# Substitutions in a minibinder against a response regulator

The target was a two-component system response regulator from Novispirillaceae.

Target sequence: MTIPKGDLPPLILMVDDNRADVELTHEALLELPVVPEFQSVSDGLAALEYLHQRGAHAGARRPDLILLDLNMPRMDGRATLEALKADEALCDIPVVVLTTSESERDVLDCYRKHCAAFLTKPVTVEELIGKLEAVCQLWLSGVAALPRRPVRH

Starting binder sequence: PHPPYGLSDEQILAVIRRLVELIDATPKGSELEDALIEMAREMANAIDEDSEYYAEGQRLLREILAR

Backbone model:
Amino acid sequence: MTIPKGDLPPLILMVDDNRADVELTHEALLELPVVPEFQSVSDGLAALEYLHQRGAHAGARRPDLILLDLNMPRMDGRATLEALKADEALCDIPVVVLTTSESERDVLDCYRKHCAAFLTKPVTVEELIGKLEAVCQLWLSGVAALPRRPVRH
Amino acid sequence: PHPPYGLSDEQILAVIRRLVELIDATPKGSELEDALIEMAREMANAIDEDSEYYAEGQRLLREILAR
């Protein structure tokens, strides 16, 4: 269970403008058997700046998985997902959409843009913990070959 | 339907096979099991119905649901 010193825990980047949902997700991740590192940004533009390590983000850790909310005011999550998957440097990062109850159109659109999963935000903390654990077991524990890009500065 | 995050239908099937293993190792009735089964259902249904991999994906899903 202990991570060797030369090997960092997986990093999850959450893209969501709702501070309450970000805090709840962070607290739920602390309940997992293996706790990933957690970072958040509040919109798609901020996510792209973080992921490209621009300006103040020089040297930022590349996430191993992105949790993405669709309903954000500046750059919405649909546009964000499209931009992530169109970028050859970023398209191999699994993107899990975790958002409020959405239409069948939104589900289909996200799959057309190659999201790794579309999950509705659950009504209970226990459901949230279960969903987060499933996401981590599938995408962060070597089930899919999650590329770990060497950090270069 | 299109494959999740650029996976081919063959690669989706490989993920479903791994989900079978995870579900086998998970306590029945847990929230973790429920979430893993939900993901397996989504993955199996994401394989193109006309793909050579569709029937095996559906077979694995039925195996999961029959546990």

All structures and binding outcomes here are computed predictions, and none was tested by experiment.

## 1. R to V at position 18

Changing the binder's R to V at position 18, in helix 1, was predicted to weaken binding. R18 had rested against target V143, which a short valine may not reach. The variant could not be placed reliably on the target, so the cause was uncertain. The starting binder remained the baseline.

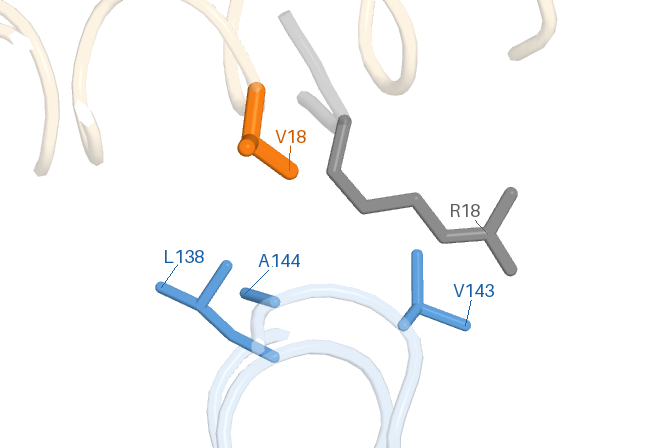
R to V at position 18 near target L138, V143 and A144, with the old side chain gray, the new one orange and target residues blue. Throughout, dashed lines are the polar contacts of just the one model drawn; the text goes by what most predictions agree on, which may be fewer bonds.

## 2. L to F at position 32

Predicted affinity fell with L to F at position 32, in helix 2. L32 had lain against E133, A134 and Q137 on a target helix. A rigid ring may fit poorly there, although no dependable binding arrangement emerged to show this.

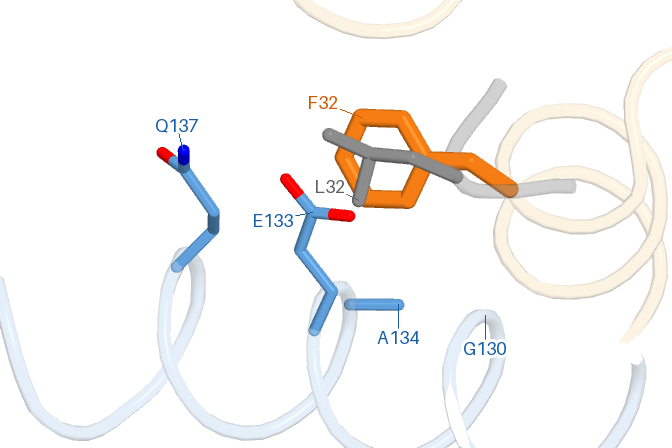
L to F at position 32, with target G130, E133, A134 and Q137.

## 3. A to Y at position 35

The substitution A to Y at position 35 was predicted to destabilize the complex. A35, in helix 2, had sat against target K131, perhaps with too little room for tyrosine. The variant's placement was again uncertain.

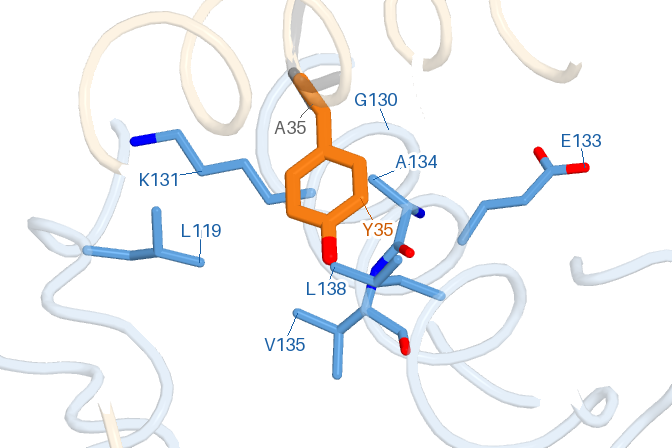
A to Y at position 35, overlaid on the baseline pose near target G130, K131 and A134.

## 4. Positions 4, 5 and 18

Together, P to Y at position 4, Y to W at position 5 and R to L at position 18 were predicted to be harmful. In the binder's opening loop, P4 had only grazed target H114, and Y5 target K85, C91 and H114, while R18 met target V143. Without a trustworthy model of the new complex, neither the larger rings nor the lost arginine could be singled out.

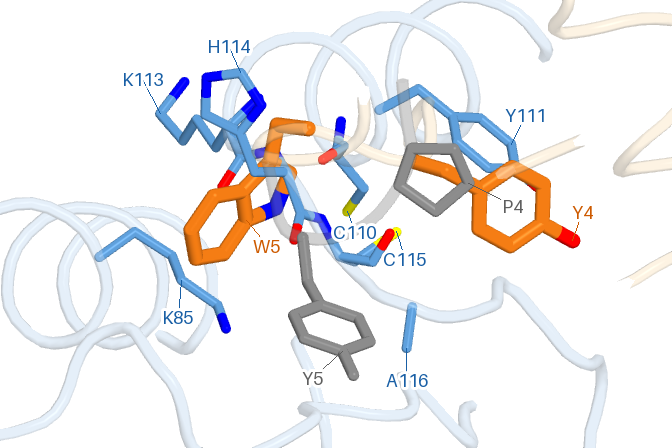
P to Y at position 4 and Y to W at position 5, overlaid on the baseline pose near target K85, Y111 and H114.

## 5. Positions 18, 31 and 43

Predicted affinity was about unchanged by R to N at position 18, E to F at position 31 and M to I at position 43. N18 kept the contact with target V143 and hydrogen-bonded to its backbone. F31 lay against target E126 and E127 without the negative charge of E31, and I43, like M43, only brushed the target. Gains and losses may have cancelled, and none of the substitutions was kept.

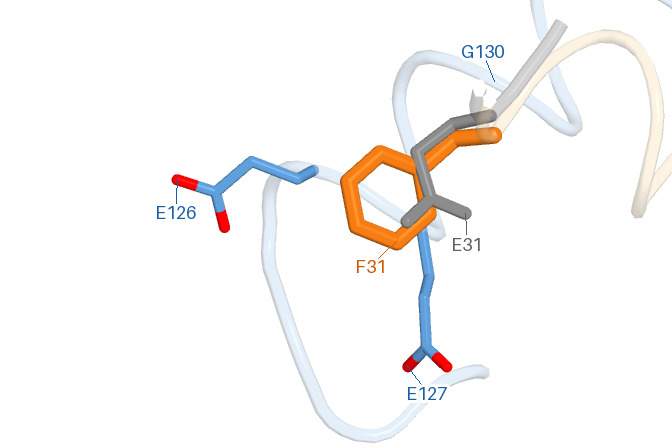
E to F at position 31, with target E126, E127 and G130.

## 6. E to H at position 31

On its own, E to H at position 31 was predicted to strengthen binding. This helix 2 position touched target E126 and E127 both before and after, but histidine removed a negative charge close to E127, plausibly easing repulsion. The binder also shifted, bringing its Y5 against target H114. This design became the baseline.

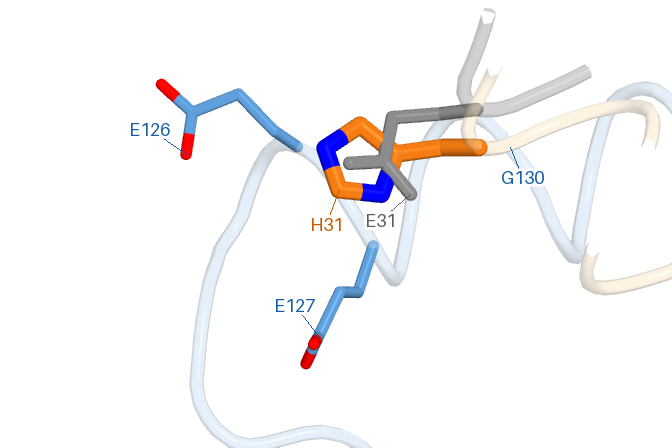
E to H at position 31, with target E126, E127 and G130.

## 7. E to N at position 42

Predicted affinity rose sharply with E to N at position 42, in helix 2. E42 had leaned on target V107 and Y111. N42 stayed against V107 and formed a hydrogen bond to the backbone of F118, in a target strand. Its shorter, neutral amide can both donate and accept hydrogen bonds, which probably suited that backbone. N42 joined H31 in the baseline.

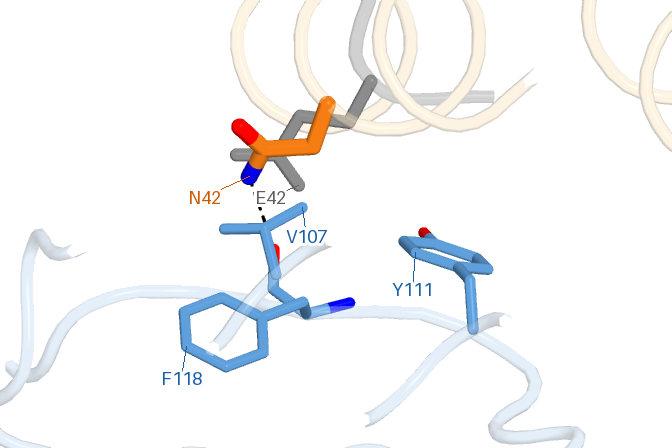
E to N at position 42, with target V107, Y111 and F118.

## 8. M to D at position 43

The neighboring substitution, M to D at position 43, was predicted to be harmless but brought no gain. M43 had contacted target Y111 and A117. D43 touched and hydrogen-bonded to Y111, which binder N42 now also met. The new interactions may have offset the lost nonpolar contact, and the baseline stayed as it was.

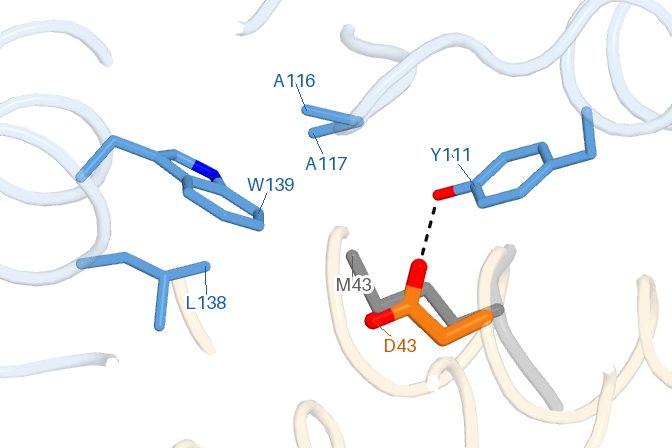
M to D at position 43, with target Y111, A116 and A117.

## 9. L to F at position 22

In helix 1, L to F at position 22 was predicted to weaken binding. L22 had nestled against target L138, whereas F22 met Q137 and V143 instead. Binder V15 also lost target W139, and binder M39 lost target A134, suggesting that the ring disturbed the surrounding hydrophobic packing. Leucine was retained.

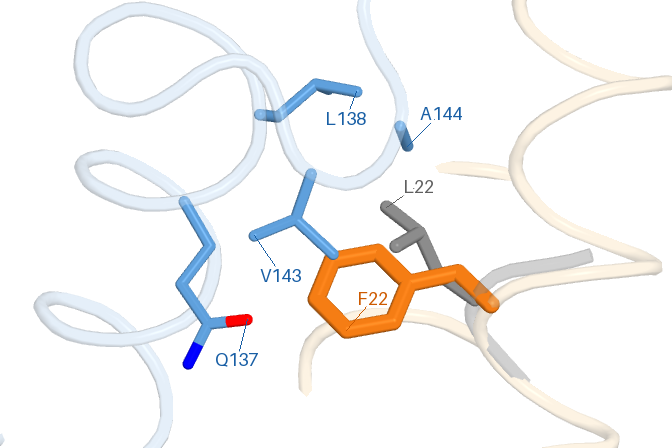
L to F at position 22, with target Q137, L138 and V143.

## 10. Positions 12, 36 and 43

Combining I to R at position 12, L to F at position 36 and M to D at position 43 was predicted to stabilize the complex. I12, in helix 1, had made no consistent contact. The longer R12 lay against target Y111 and hydrogen-bonded to the backbones of Y111 and C115. F36 kept leucine's contact with target A134 and added Q137, while D43 gave up methionine's packing and only skimmed Y111.

Elsewhere, the backbone of binder L7 bonded to target H114, N42 reached target Y111, and M39 exchanged target L138 for V135. Since D43 alone had been neutral, R12, F36 or both probably supplied the gain. All three substitutions entered the baseline.

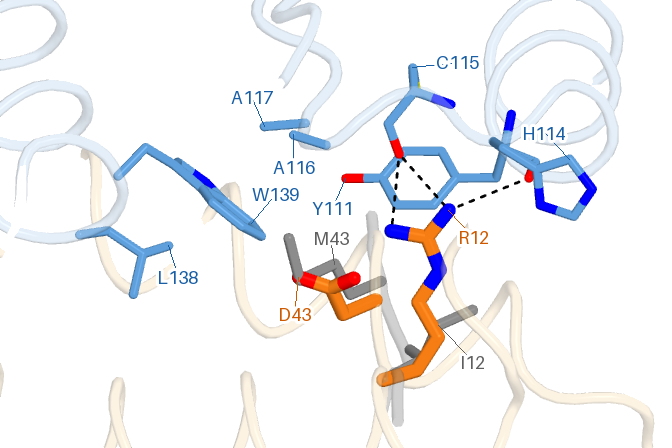
I to R at position 12 and M to D at position 43, with target Y111, H114, C115 and A117.

## 11. Positions 31, 32 and 42

Predicted affinity fell steeply with H to D at position 31, L to K at position 32 and N to F at position 42. D31 returned a negative charge to the vicinity of target E127. F42 spread over target R112, C115, A117 and F118 but lacked asparagine's hydrogen bond. The binder moved, breaking the bonds from its L7 to target H114 and its R12 to target Y111. K32 gained a salt bridge with target E133 and a hydrogen bond to Q137, apparently too little to compensate.

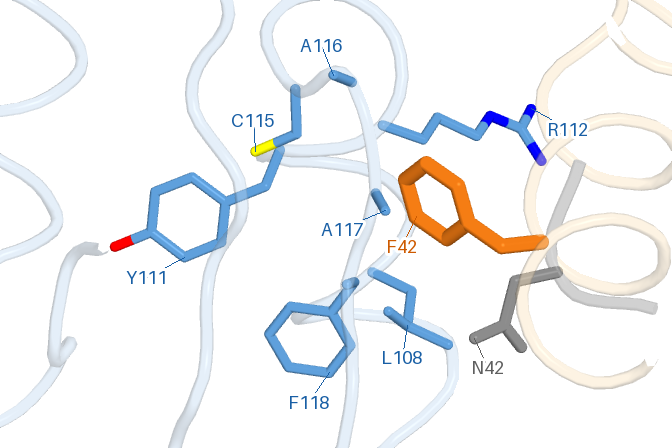
N to F at position 42, with target R112, C115, A117 and F118.

## 12. N to F at position 42

By itself, N to F at position 42 was predicted to destabilize the complex. The ring touched target R112, A117 and F118 but could not hydrogen-bond to the strand. The binder again shifted and lost its bonds to target H114 and Y111, although new ones formed to R112 and T120. The loss was smaller than in design 11, suggesting that D31, K32 or both had added harm there.

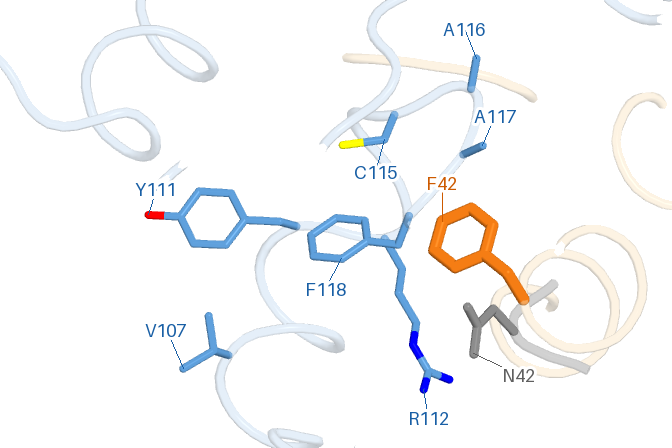
N to F at position 42, with target V107, Y111, R112 and F118.

## 13. Positions 12, 32 and 35

The design with R to E at position 12, L to V at position 32 and A to I at position 35 was predicted to weaken binding greatly. E12, unable to donate hydrogen bonds as arginine had, made no lasting contact. V32 kept target E133 but lost A134, while I35 extended beyond target K131 to G130 and A134. Binder E38 lost its hold on target L119 and T120, and H31 left target E127. Crowding along helix 2 may have compounded the loss of R12.

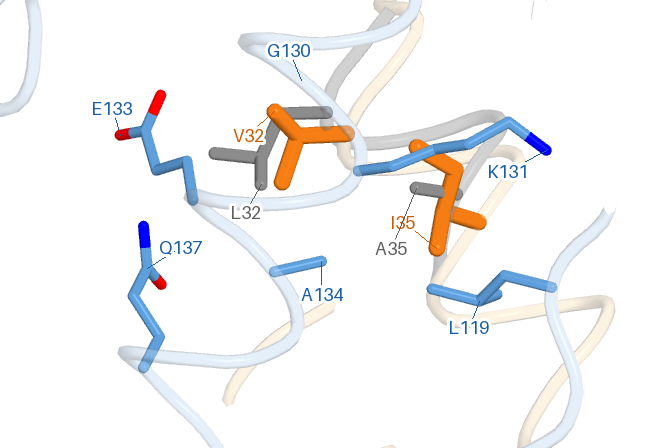
L to V at position 32 and A to I at position 35, with target G130, K131, E133 and A134.

## 14. Positions 15, 31 and 43

Making V to A at position 15, H to L at position 31 and D to E at position 43 was predicted to be harmful. V15 had covered target L138 and W139, which A15 no longer reached. L31 still met target E126 and E127, and E43 made fuller contact with target Y111. The binder shifted, its L7 losing the bond to target H114 and its M39 trading target A117 and L119 for L138. Lost hydrophobic contact at position 15 was a plausible cause, though it was not isolated.

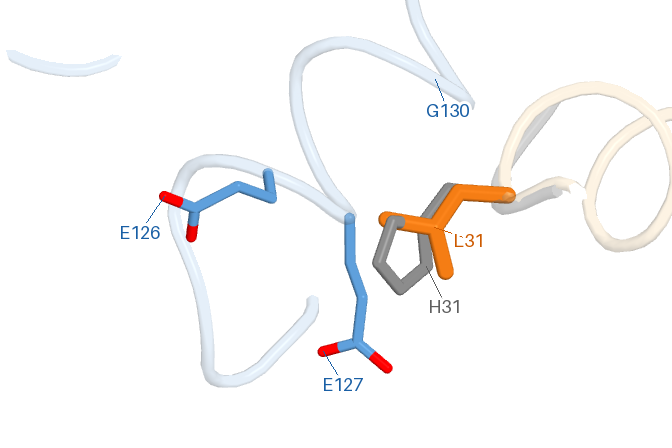
H to L at position 31, with target E126, E127 and G130.

## 15. Positions 5, 32 and 43

With Y to R at position 5, L to A at position 32 and D to Q at position 43, predicted affinity fell. Y5 had rested on target C91, and L32 on target E133 and A134, but their replacements made only glancing contact. Q43 met target Y111 and bonded to the backbone of A116, while binder R12 and E38 lost their bonds to target C115 and T120, respectively. These scattered losses probably outweighed the gains.

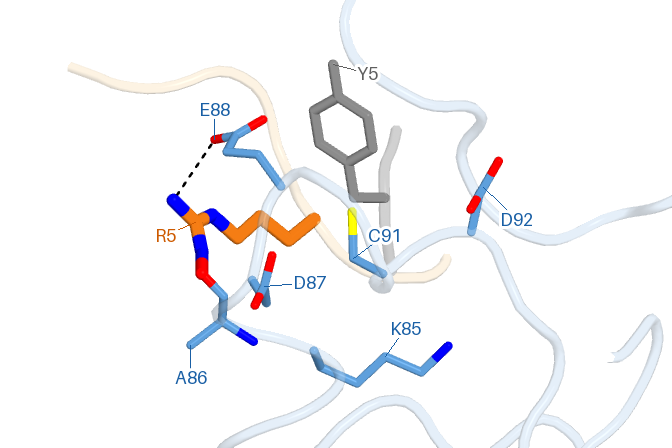
Y to R at position 5, with target K85, A86 and C91.

## 16. L to F at position 32

On this baseline, L to F at position 32 was predicted to destabilize the complex severely. F32 kept target E133 and A134 and added Q137. Binder L22 also gained Q137, R18 lost target L138, and M39 moved from target V135 to L138. These modest rearrangements did not explain so large a loss, but its direction agreed with design 2.

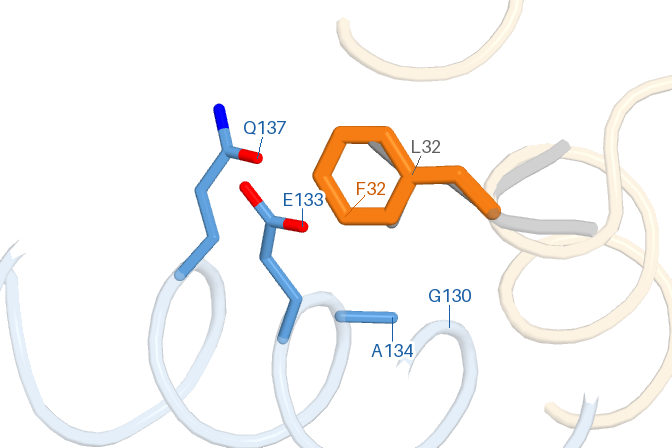
L to F at position 32, with target G130, E133, A134 and Q137.

## 17. N to I at position 42

Changing N to I at position 42 was predicted to weaken binding. I42 touched target F118 without a hydrogen bond and no longer met V107 or Y111. As with F42, binder Y5 left target C91, and the bonds from L7 to target H114 and R12 to target Y111 disappeared. Asparagine thus appeared to help position the binder as a whole.

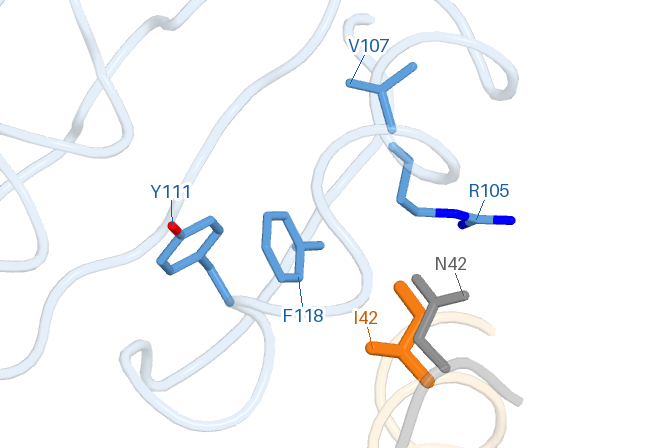
N to I at position 42, with target V107, Y111 and F118.

## The best design and what the predictions favor

Design 10 ranked highest, with predicted affinity far above that of the start. It carried R12, H31, F36, N42 and D43, and its interface was modelled with confidence.

Final sequence: PHPPYGLSDEQRLAVIRRLVELIDATPKGSHLEDAFIEMARNDANAIDEDSEYYAEGQRLLREILAR

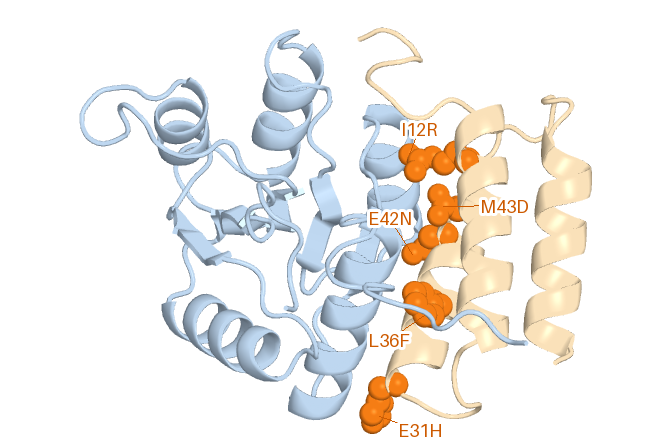
The final complex, with the target pale blue, the binder pale orange and side chains that differ from the start as orange spheres.

The predictions favor a binder that combines hydrogen bonds to the target's backbone with closely fitted nonpolar packing. The clearest preference is for asparagine at position 42, bonded to target F118, over glutamate, phenylalanine or isoleucine. Binder R12 and E38 also bond to the backbone, although neither was varied alone.

Binder V15, L19 and L22 cover target L138, while L32, F36 and M39 gather around target A134. The models favor keeping these hydrophobic, with leucine at positions 22 and 32 and a small alanine at 35. Histidine suits position 31, opposite target E126 and E127, and position 43 accepts methionine or aspartate.

The predictions argue against an acid at position 31, an aromatic ring at 22, 32 or 35, valine at 18 and a nonpolar residue at 42. Shrinking positions 15 or 32 also looks unfavorable, though that evidence comes only from combined substitutions.